# Substitutions in a minibinder against a HigA family antidote protein

The target is a HigA family addiction module antidote protein from Bacteroidota.

Target sequence: MHPSKILKEEFVEPLEITAYKLSKETFIPKCRVREILKGNRRITADRALRLSKFFGTSAKFCRELQEDYDLEEEKTSKSSEFESIKQANCNV

Starting minibinder: QGVLMVRRYAGEDTLIKVKNAAKKAKSLEEAIKAQIKILKAHLKKTSSHTRILESMIEDDYLLLARVKNGDPMAIKLAKAQIKKLKKAV

The predicted pose of the binder on its target:
């Protein structure tokens, strides 16, 4: 599930916050906010800290959503490639 | 936590429990506390999504504290989440 869907449907829409207001209060450029909400741009650590401060959530929450999405996207797009990698038998 | 997060990371059975608790709750605080209890119970018996589940519980505690302090944005968010939860499934 893309983190933009969570951010938009669970936070932005219920609070009726515009991209302009979100941009103004987080100091993220408005075009960048729109890209994040459309799912066209990652939530970096910097953006997670800004968004978490504004919404009152932990920064860890936003980062883990992005990390979870990134892993699932790679898994689904490259699963046969990853299945061919053999597990090490003596690694630490 | 909203419907999307609970359904995705804790599953439909947990969502039903959270929905029912939200319907029974007499206050925003009671609803949030009940969700925390339900998510913690799920976290104890699952090996999936544990880091995200821990973050979800932490955010519920933060939301609860802000609602107790009368934070208008926290109250608005909590009301919206609970409204969606009552309509879930």

All structures and binding changes here come from computational prediction rather than measurement.

## L62Q + R66L

Introduced into helix 4 of the binder, L62Q + R66L gave a predicted affinity below that of the parent (the best design so far, replaced only when a mutant improved on it). Q62 hydrogen-bonded to the backbone of target S58, where leucine had simply rested. L66, lacking a polar side chain, gave up arginine's hydrogen bond to the backbone of target F55, a trade that may have been unfavorable.

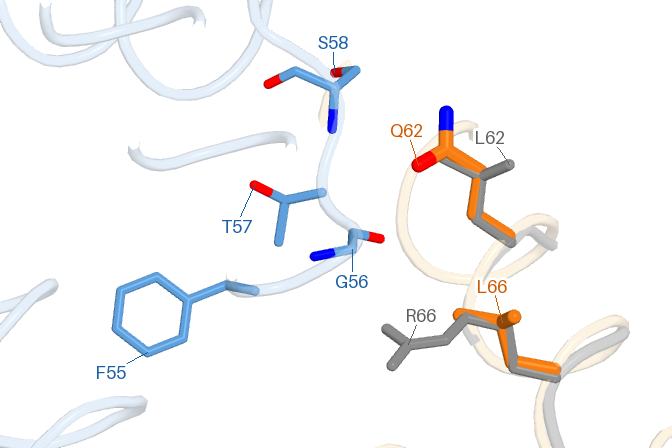
L62Q + R66L near target F55, G56, T57 and S58, with old side chains gray, new ones orange and target residues blue. Dashes in these pictures mark polar contacts in a single prediction; the text follows the consensus of the predictions, so the two can differ.

## Q1M + R8Y

The Q1M + R8Y mutant was a stronger predicted binder and became the parent. In the binder's opening loop, methionine lay against target F61 as glutamine had, offering that ring a greasier partner. In helix 1, Y8 gave up arginine's salt bridge to target D68 but kept touching target M1 and hydrogen-bonded to its backbone. Either substitution could have supplied the gain.

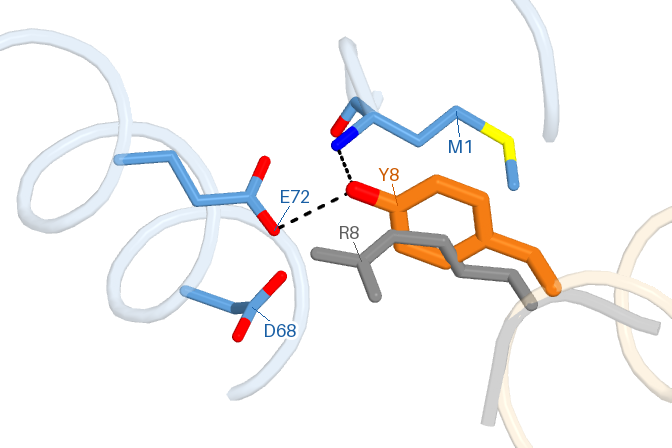
R8Y beside target M1, D68 and E72.

## L4R + R51K

L4R + R51K rendered the binder less potent in the prediction. In helix 1, L4 had nestled among target M1, K5, I6, E9 and E10. Arginine formed a salt bridge with E9 but brought its positive charge close to K5, a plausible penalty. In helix 4, K51 lost arginine's salt bridge to target E67.

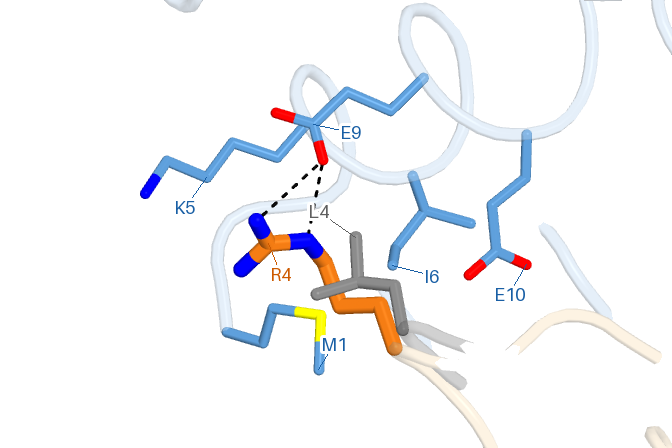
L4R among target M1, K5, I6, E9 and E10.

## E58Y + L62F

For E58Y + L62F, modelled binding showed a loss relative to the parent. Binder Y58 leaned on target S58 much as glutamate had, while F62 shifted from target T57 and S58 toward G56 and T57. This loop of small residues may offer little room for aromatic rings.

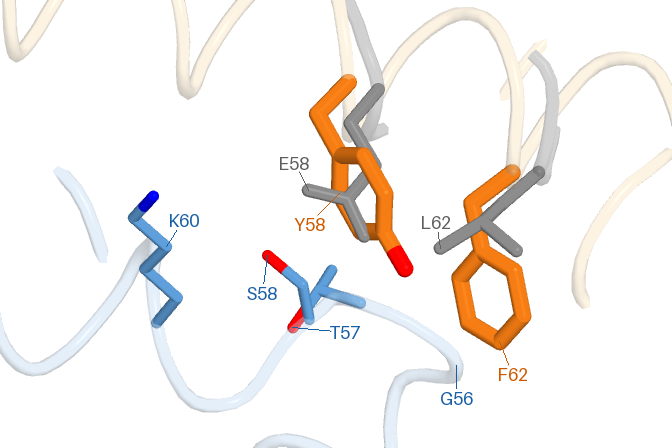
E58Y + L62F near target G56, T57, S58 and K60.

## L4Y + I52A

Against the parent, L4Y + I52A was predicted to be far weaker. Binder Y4 retained target M1 and K5 but no longer fitted against I6, E9 and E10. In helix 4, the small A52 lost isoleucine's contact with target D68 and only grazed E64. Poorer packing at both sites probably contributed.

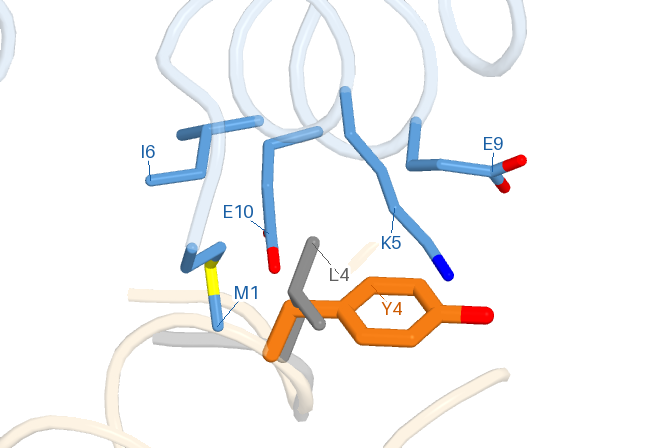
L4Y beside target M1, K5, I6, E9 and E10.

## Y8N + A80L

Introducing Y8N + A80L compromised the predicted affinity. The shorter N8 still touched target M1 but lost the hydrogen bond to its backbone. In helix 5, L80 met target P14 as alanine had, yet nearby binder K76 lost its bonds to target L15 and E16, perhaps displaced by the extra bulk.

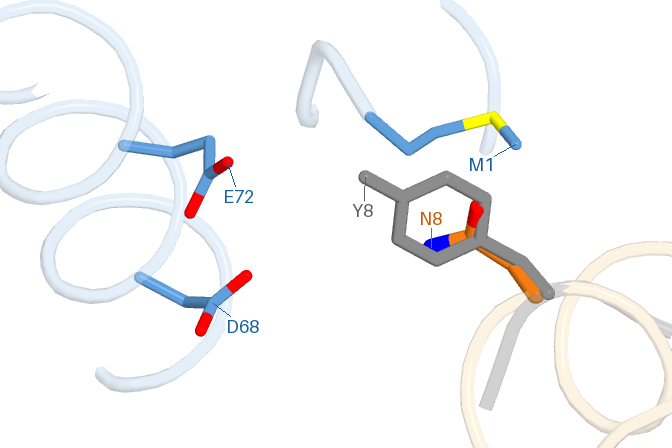
Y8N near target M1, D68 and E72.

## M1G + Y8K

The M1G + Y8K mutant was a weaker predicted binder than the parent. Glycine left no side chain to cover target F61, and K8 touched target M1 without tyrosine's hydrogen bond. Binder Y9 regained contact with target D68, apparently too little to compensate.

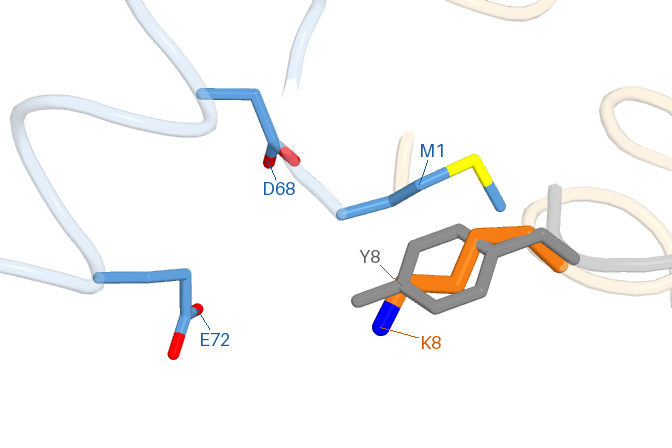
Y8K near target M1, D68 and E72.

## L4Y + I52R

L4Y + I52R made the binder less potent in the model. Binder R52 left target D68 for E64, forming a salt bridge and a hydrogen bond to its backbone. However, Y4 again missed target I6, and binder Y9 lost target L65. The new polar bonds may not have repaid the lost hydrophobic contact.

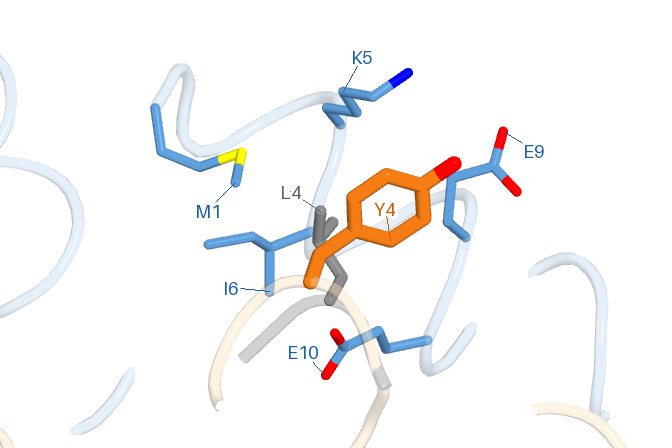
L4Y among target M1, K5, I6, E9 and E10.

## D59Y + K84S

With D59Y + K84S, predicted binding was roughly at parity with the parent, which was kept. In helix 4, Y59 exchanged aspartate's hydrogen bonds to target S58 and contact with F61 for contact with F11, while retaining T57. In helix 5, S84 lost lysine's hydrogen bond to the backbone of target E9. Gains and losses may have cancelled.

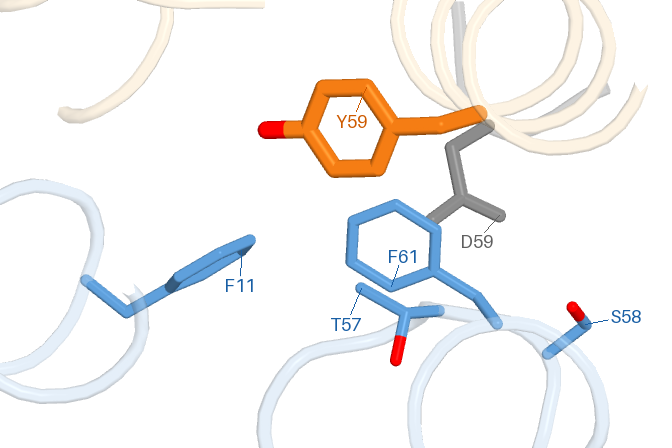
D59Y near target F11, T57, S58 and F61.

## M5Q

M5Q and the parent were about equivalent in predicted binding. In helix 1, glutamine kept methionine's contacts with target I6, E10 and F61, lost L65 and added hydrogen bonds to E10. Similar length probably let it fill much of the same space, with polar bonding offsetting the lost packing.

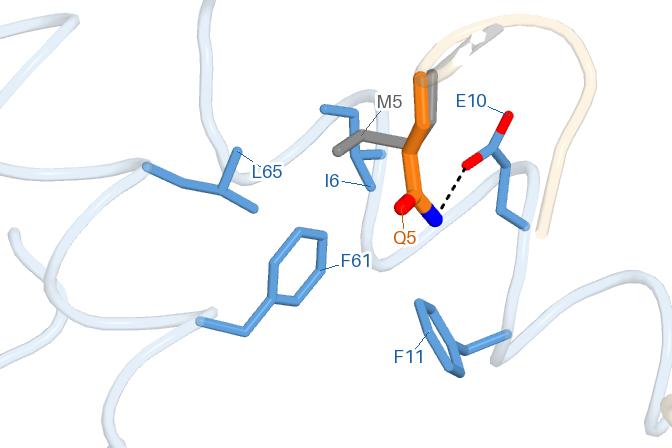
M5Q among target I6, E10, F11, F61 and L65.

## G2R + V3R

Placed near the binder's N-terminus, G2R + V3R lowered the predicted affinity. Both original residues had only brushed target E10. Binder R2 spread across target E10, F11 and F61, and R3 made a backbone hydrogen bond to E10, but binder M1 lost F61. Neither arginine formed a salt bridge, so placing charge by these aromatic rings may have been costly.

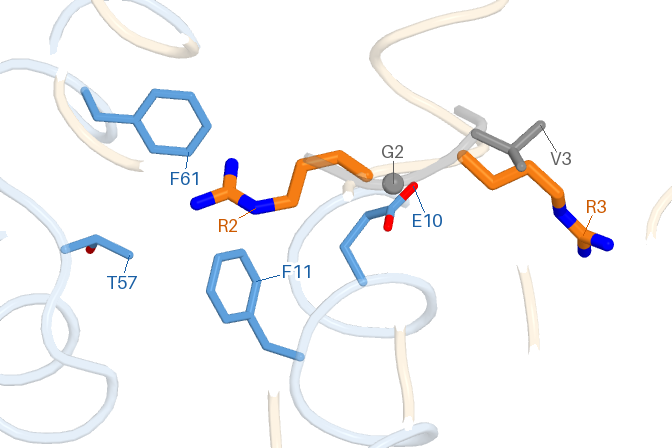
G2R + V3R near target E10, F11, T57 and F61.

## I52N + K84G

The I52N + K84G mutant was about the same as the parent in predicted binding. Binder N52 hydrogen-bonded to target D68 where isoleucine had packed, and neighboring R51 gained a salt bridge to D68. G84 lost the bond to target E9, and binder Y8 lost its bond to target M1. Removing K84 again appeared tolerable.

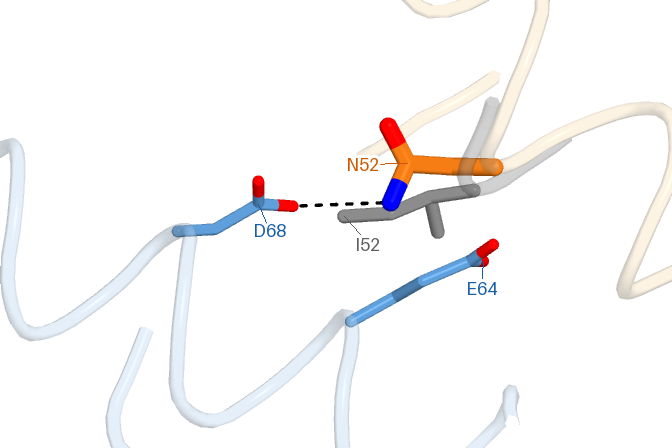
I52N beside target E64 and D68.

## S55G + E58I

S55G + E58I left the binder less potent in the prediction. In helix 4, G55 lost serine's hydrogen bond to target E64, and I58 no longer held contact with target S58. Glycine also tends to destabilize helices, which may have added to the cost.

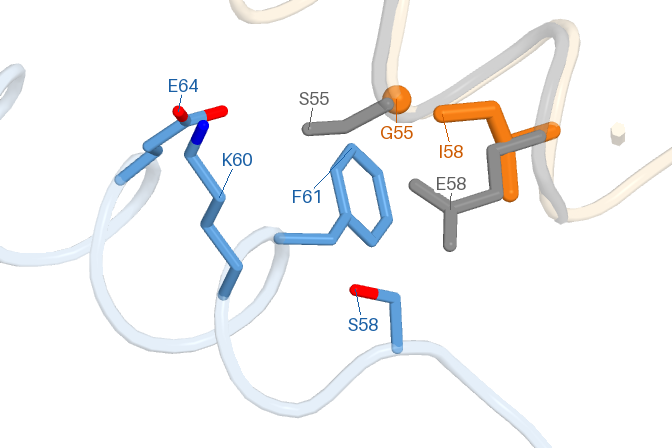
S55G + E58I near target S58, K60, F61 and E64.

## L4V + I52N

Computed binding for L4V + I52N showed a loss relative to the parent. Binder N52 again hydrogen-bonded to target D68, while the shorter V4 kept most of leucine's neighbors but lost target K5. Because I52N had been tolerated alongside K84G, valine was the likelier cause, although it was not tested alone.

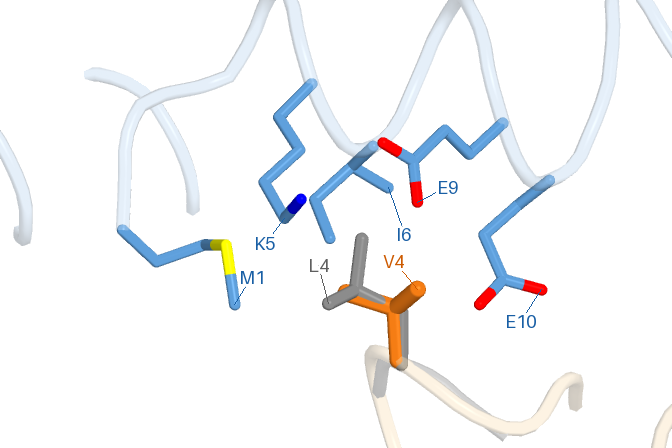
L4V among target M1, K5, I6, E9 and E10.

## G2F + Y8K

Compared with the parent, G2F + Y8K was predicted to be weaker. Binder F2 settled against target E10 and F11, but binder M1 lost target F61, as it had with arginine at position 2. A large side chain there may crowd its neighbor. Binder K8 again lacked tyrosine's hydrogen bond to target M1.

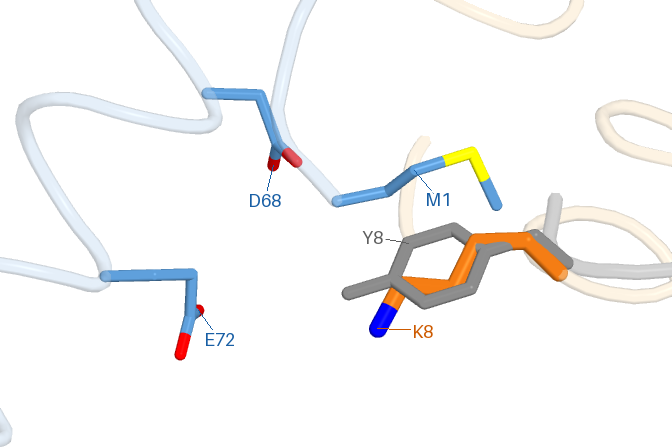
Y8K beside target M1, D68 and E72.

## D59N

Introduced alone, D59N improved the predicted affinity, and this mutant became the parent. Asparagine stayed against target T57 and F61 and kept the hydrogen bond to the backbone of S58, though not the other bond to that serine. Binder M1 lost target F61, and binder M5 and Y9 lost target L65, so the contacts did not explain the gain. A neutral amide may be cheaper to bury than a carboxylate. Tyrosine had also removed the charge, but without preserving any bond to S58.

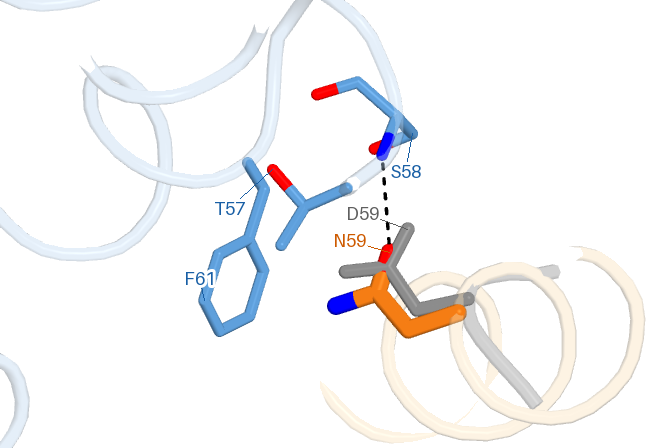
D59N beside target T57, S58 and F61.

## Y9R + L62N

The Y9R + L62N mutant was a far weaker predicted binder than the new parent. In helix 1, R9 replaced tyrosine's hydrogen bond to target D68 with a salt bridge. N62 withdrew from target T57 and S58, and binder E58 also lost target S58. Loosening along that loop probably mattered, though R9 may have shared the blame.

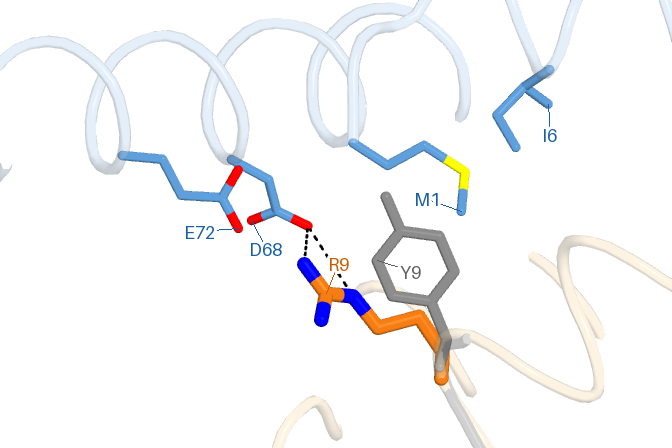
Y9R near target M1, I6, D68 and E72.

## S55Q + Q81W

S55Q + Q81W rendered the binder more potent in the model and was carried forward as the parent. The longer Q55 traded serine's hydrogen bond to target E64 for one to S58, while still lying against E64. In helix 5, Q81 had scarcely reached target E10, whereas tryptophan hydrogen-bonded to its backbone and rested on target F11. An indole can donate a hydrogen bond while covering a hydrophobic surface, which suited this spot, but the two contributions were not separated.

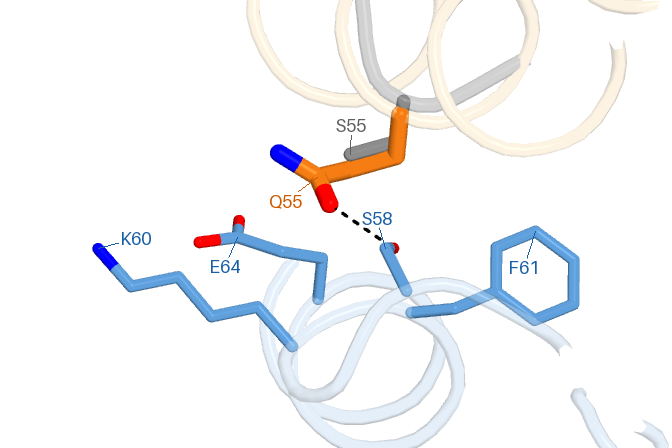
S55Q among target S58, K60, F61 and E64.

## M1G + Y8K

On this later parent, M1G + Y8K gave roughly unchanged predicted binding and was not kept. Binder G1 again lost target F61 and K8 lacked the hydrogen bond to target M1, but lysine now formed a salt bridge with target E72. Binder M5 also gained target F11, and Y9 regained target L65. These gains may explain why a previously harmful pair was tolerated.

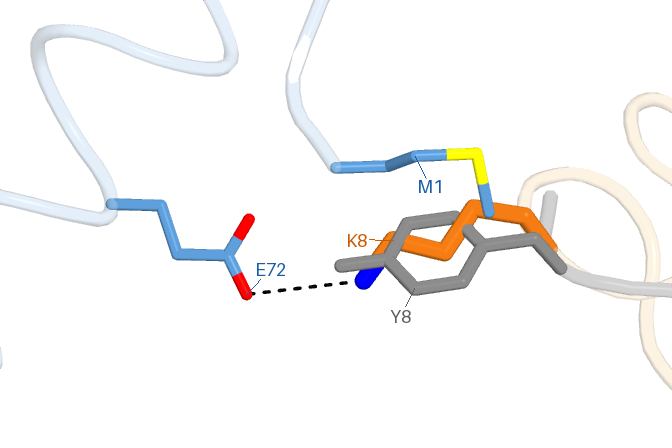
Y8K beside target M1 and E72.

## The final design

The best design carried Q1M + R8Y + S55Q + D59N + Q81W. It was predicted to bind far better than the starting design, with a confidently modelled interface.

Final sequence: MGVLMVRYYAGEDTLIKVKNAAKKAKSLEEAIKAQIKILKAHLKKTSSHTRILEQMIENDYLLLARVKNGDPMAIKLAKAWIKKLKKAV

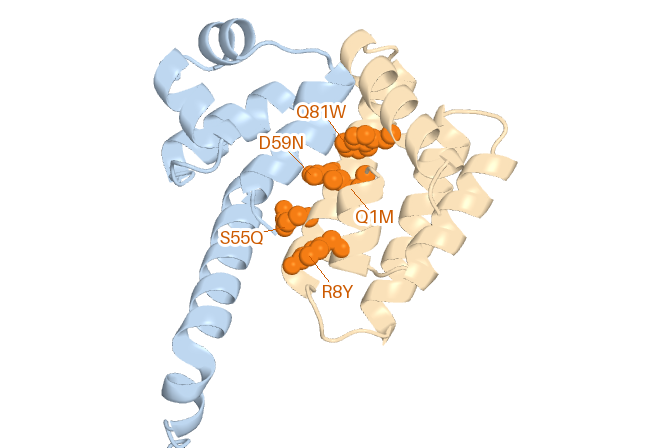
The final complex, with the target pale blue, the binder pale orange and side chains that differ from the start as orange spheres.

## What the predictions favor against this target

At the binder's N-terminal end, the predictions favored leucine at position 4, fitted among target M1, K5, I6, E9 and E10. Every mutant replacing it fared worse, though each carried another substitution. Position 5 accepted methionine or glutamine against target I6 and F61. Binder M1 on target F61 and Y8 bonded to target M1 helped as a pair, but seemed less important later.

Along helix 4, the predictions favored neutral hydrogen-bonding side chains facing target S58: asparagine at 59, the only gain isolated to one substitution, and possibly glutamine at 55. Binder L62 was best left against target T57 and S58, with R51 paired to target E64 and R66 bonded to the backbone of target F55. Position 52 appeared to tolerate isoleucine or asparagine.

In helix 5, the favored design covered target F11, P14 and L15 with M73, L77, a small A80 and W81, while K76 paired with target E16. Binder K84 seemed dispensable.

The predictions argued against bulk at binder position 2, glycine at 55, aromatic or polar replacements at 62, and positive charge beside target K5. Although the target is rich in acidic residues, no mutant that introduced arginine or lysine improved predicted binding, even when a salt bridge formed. Close packing combined with neutral hydrogen bonds fared better.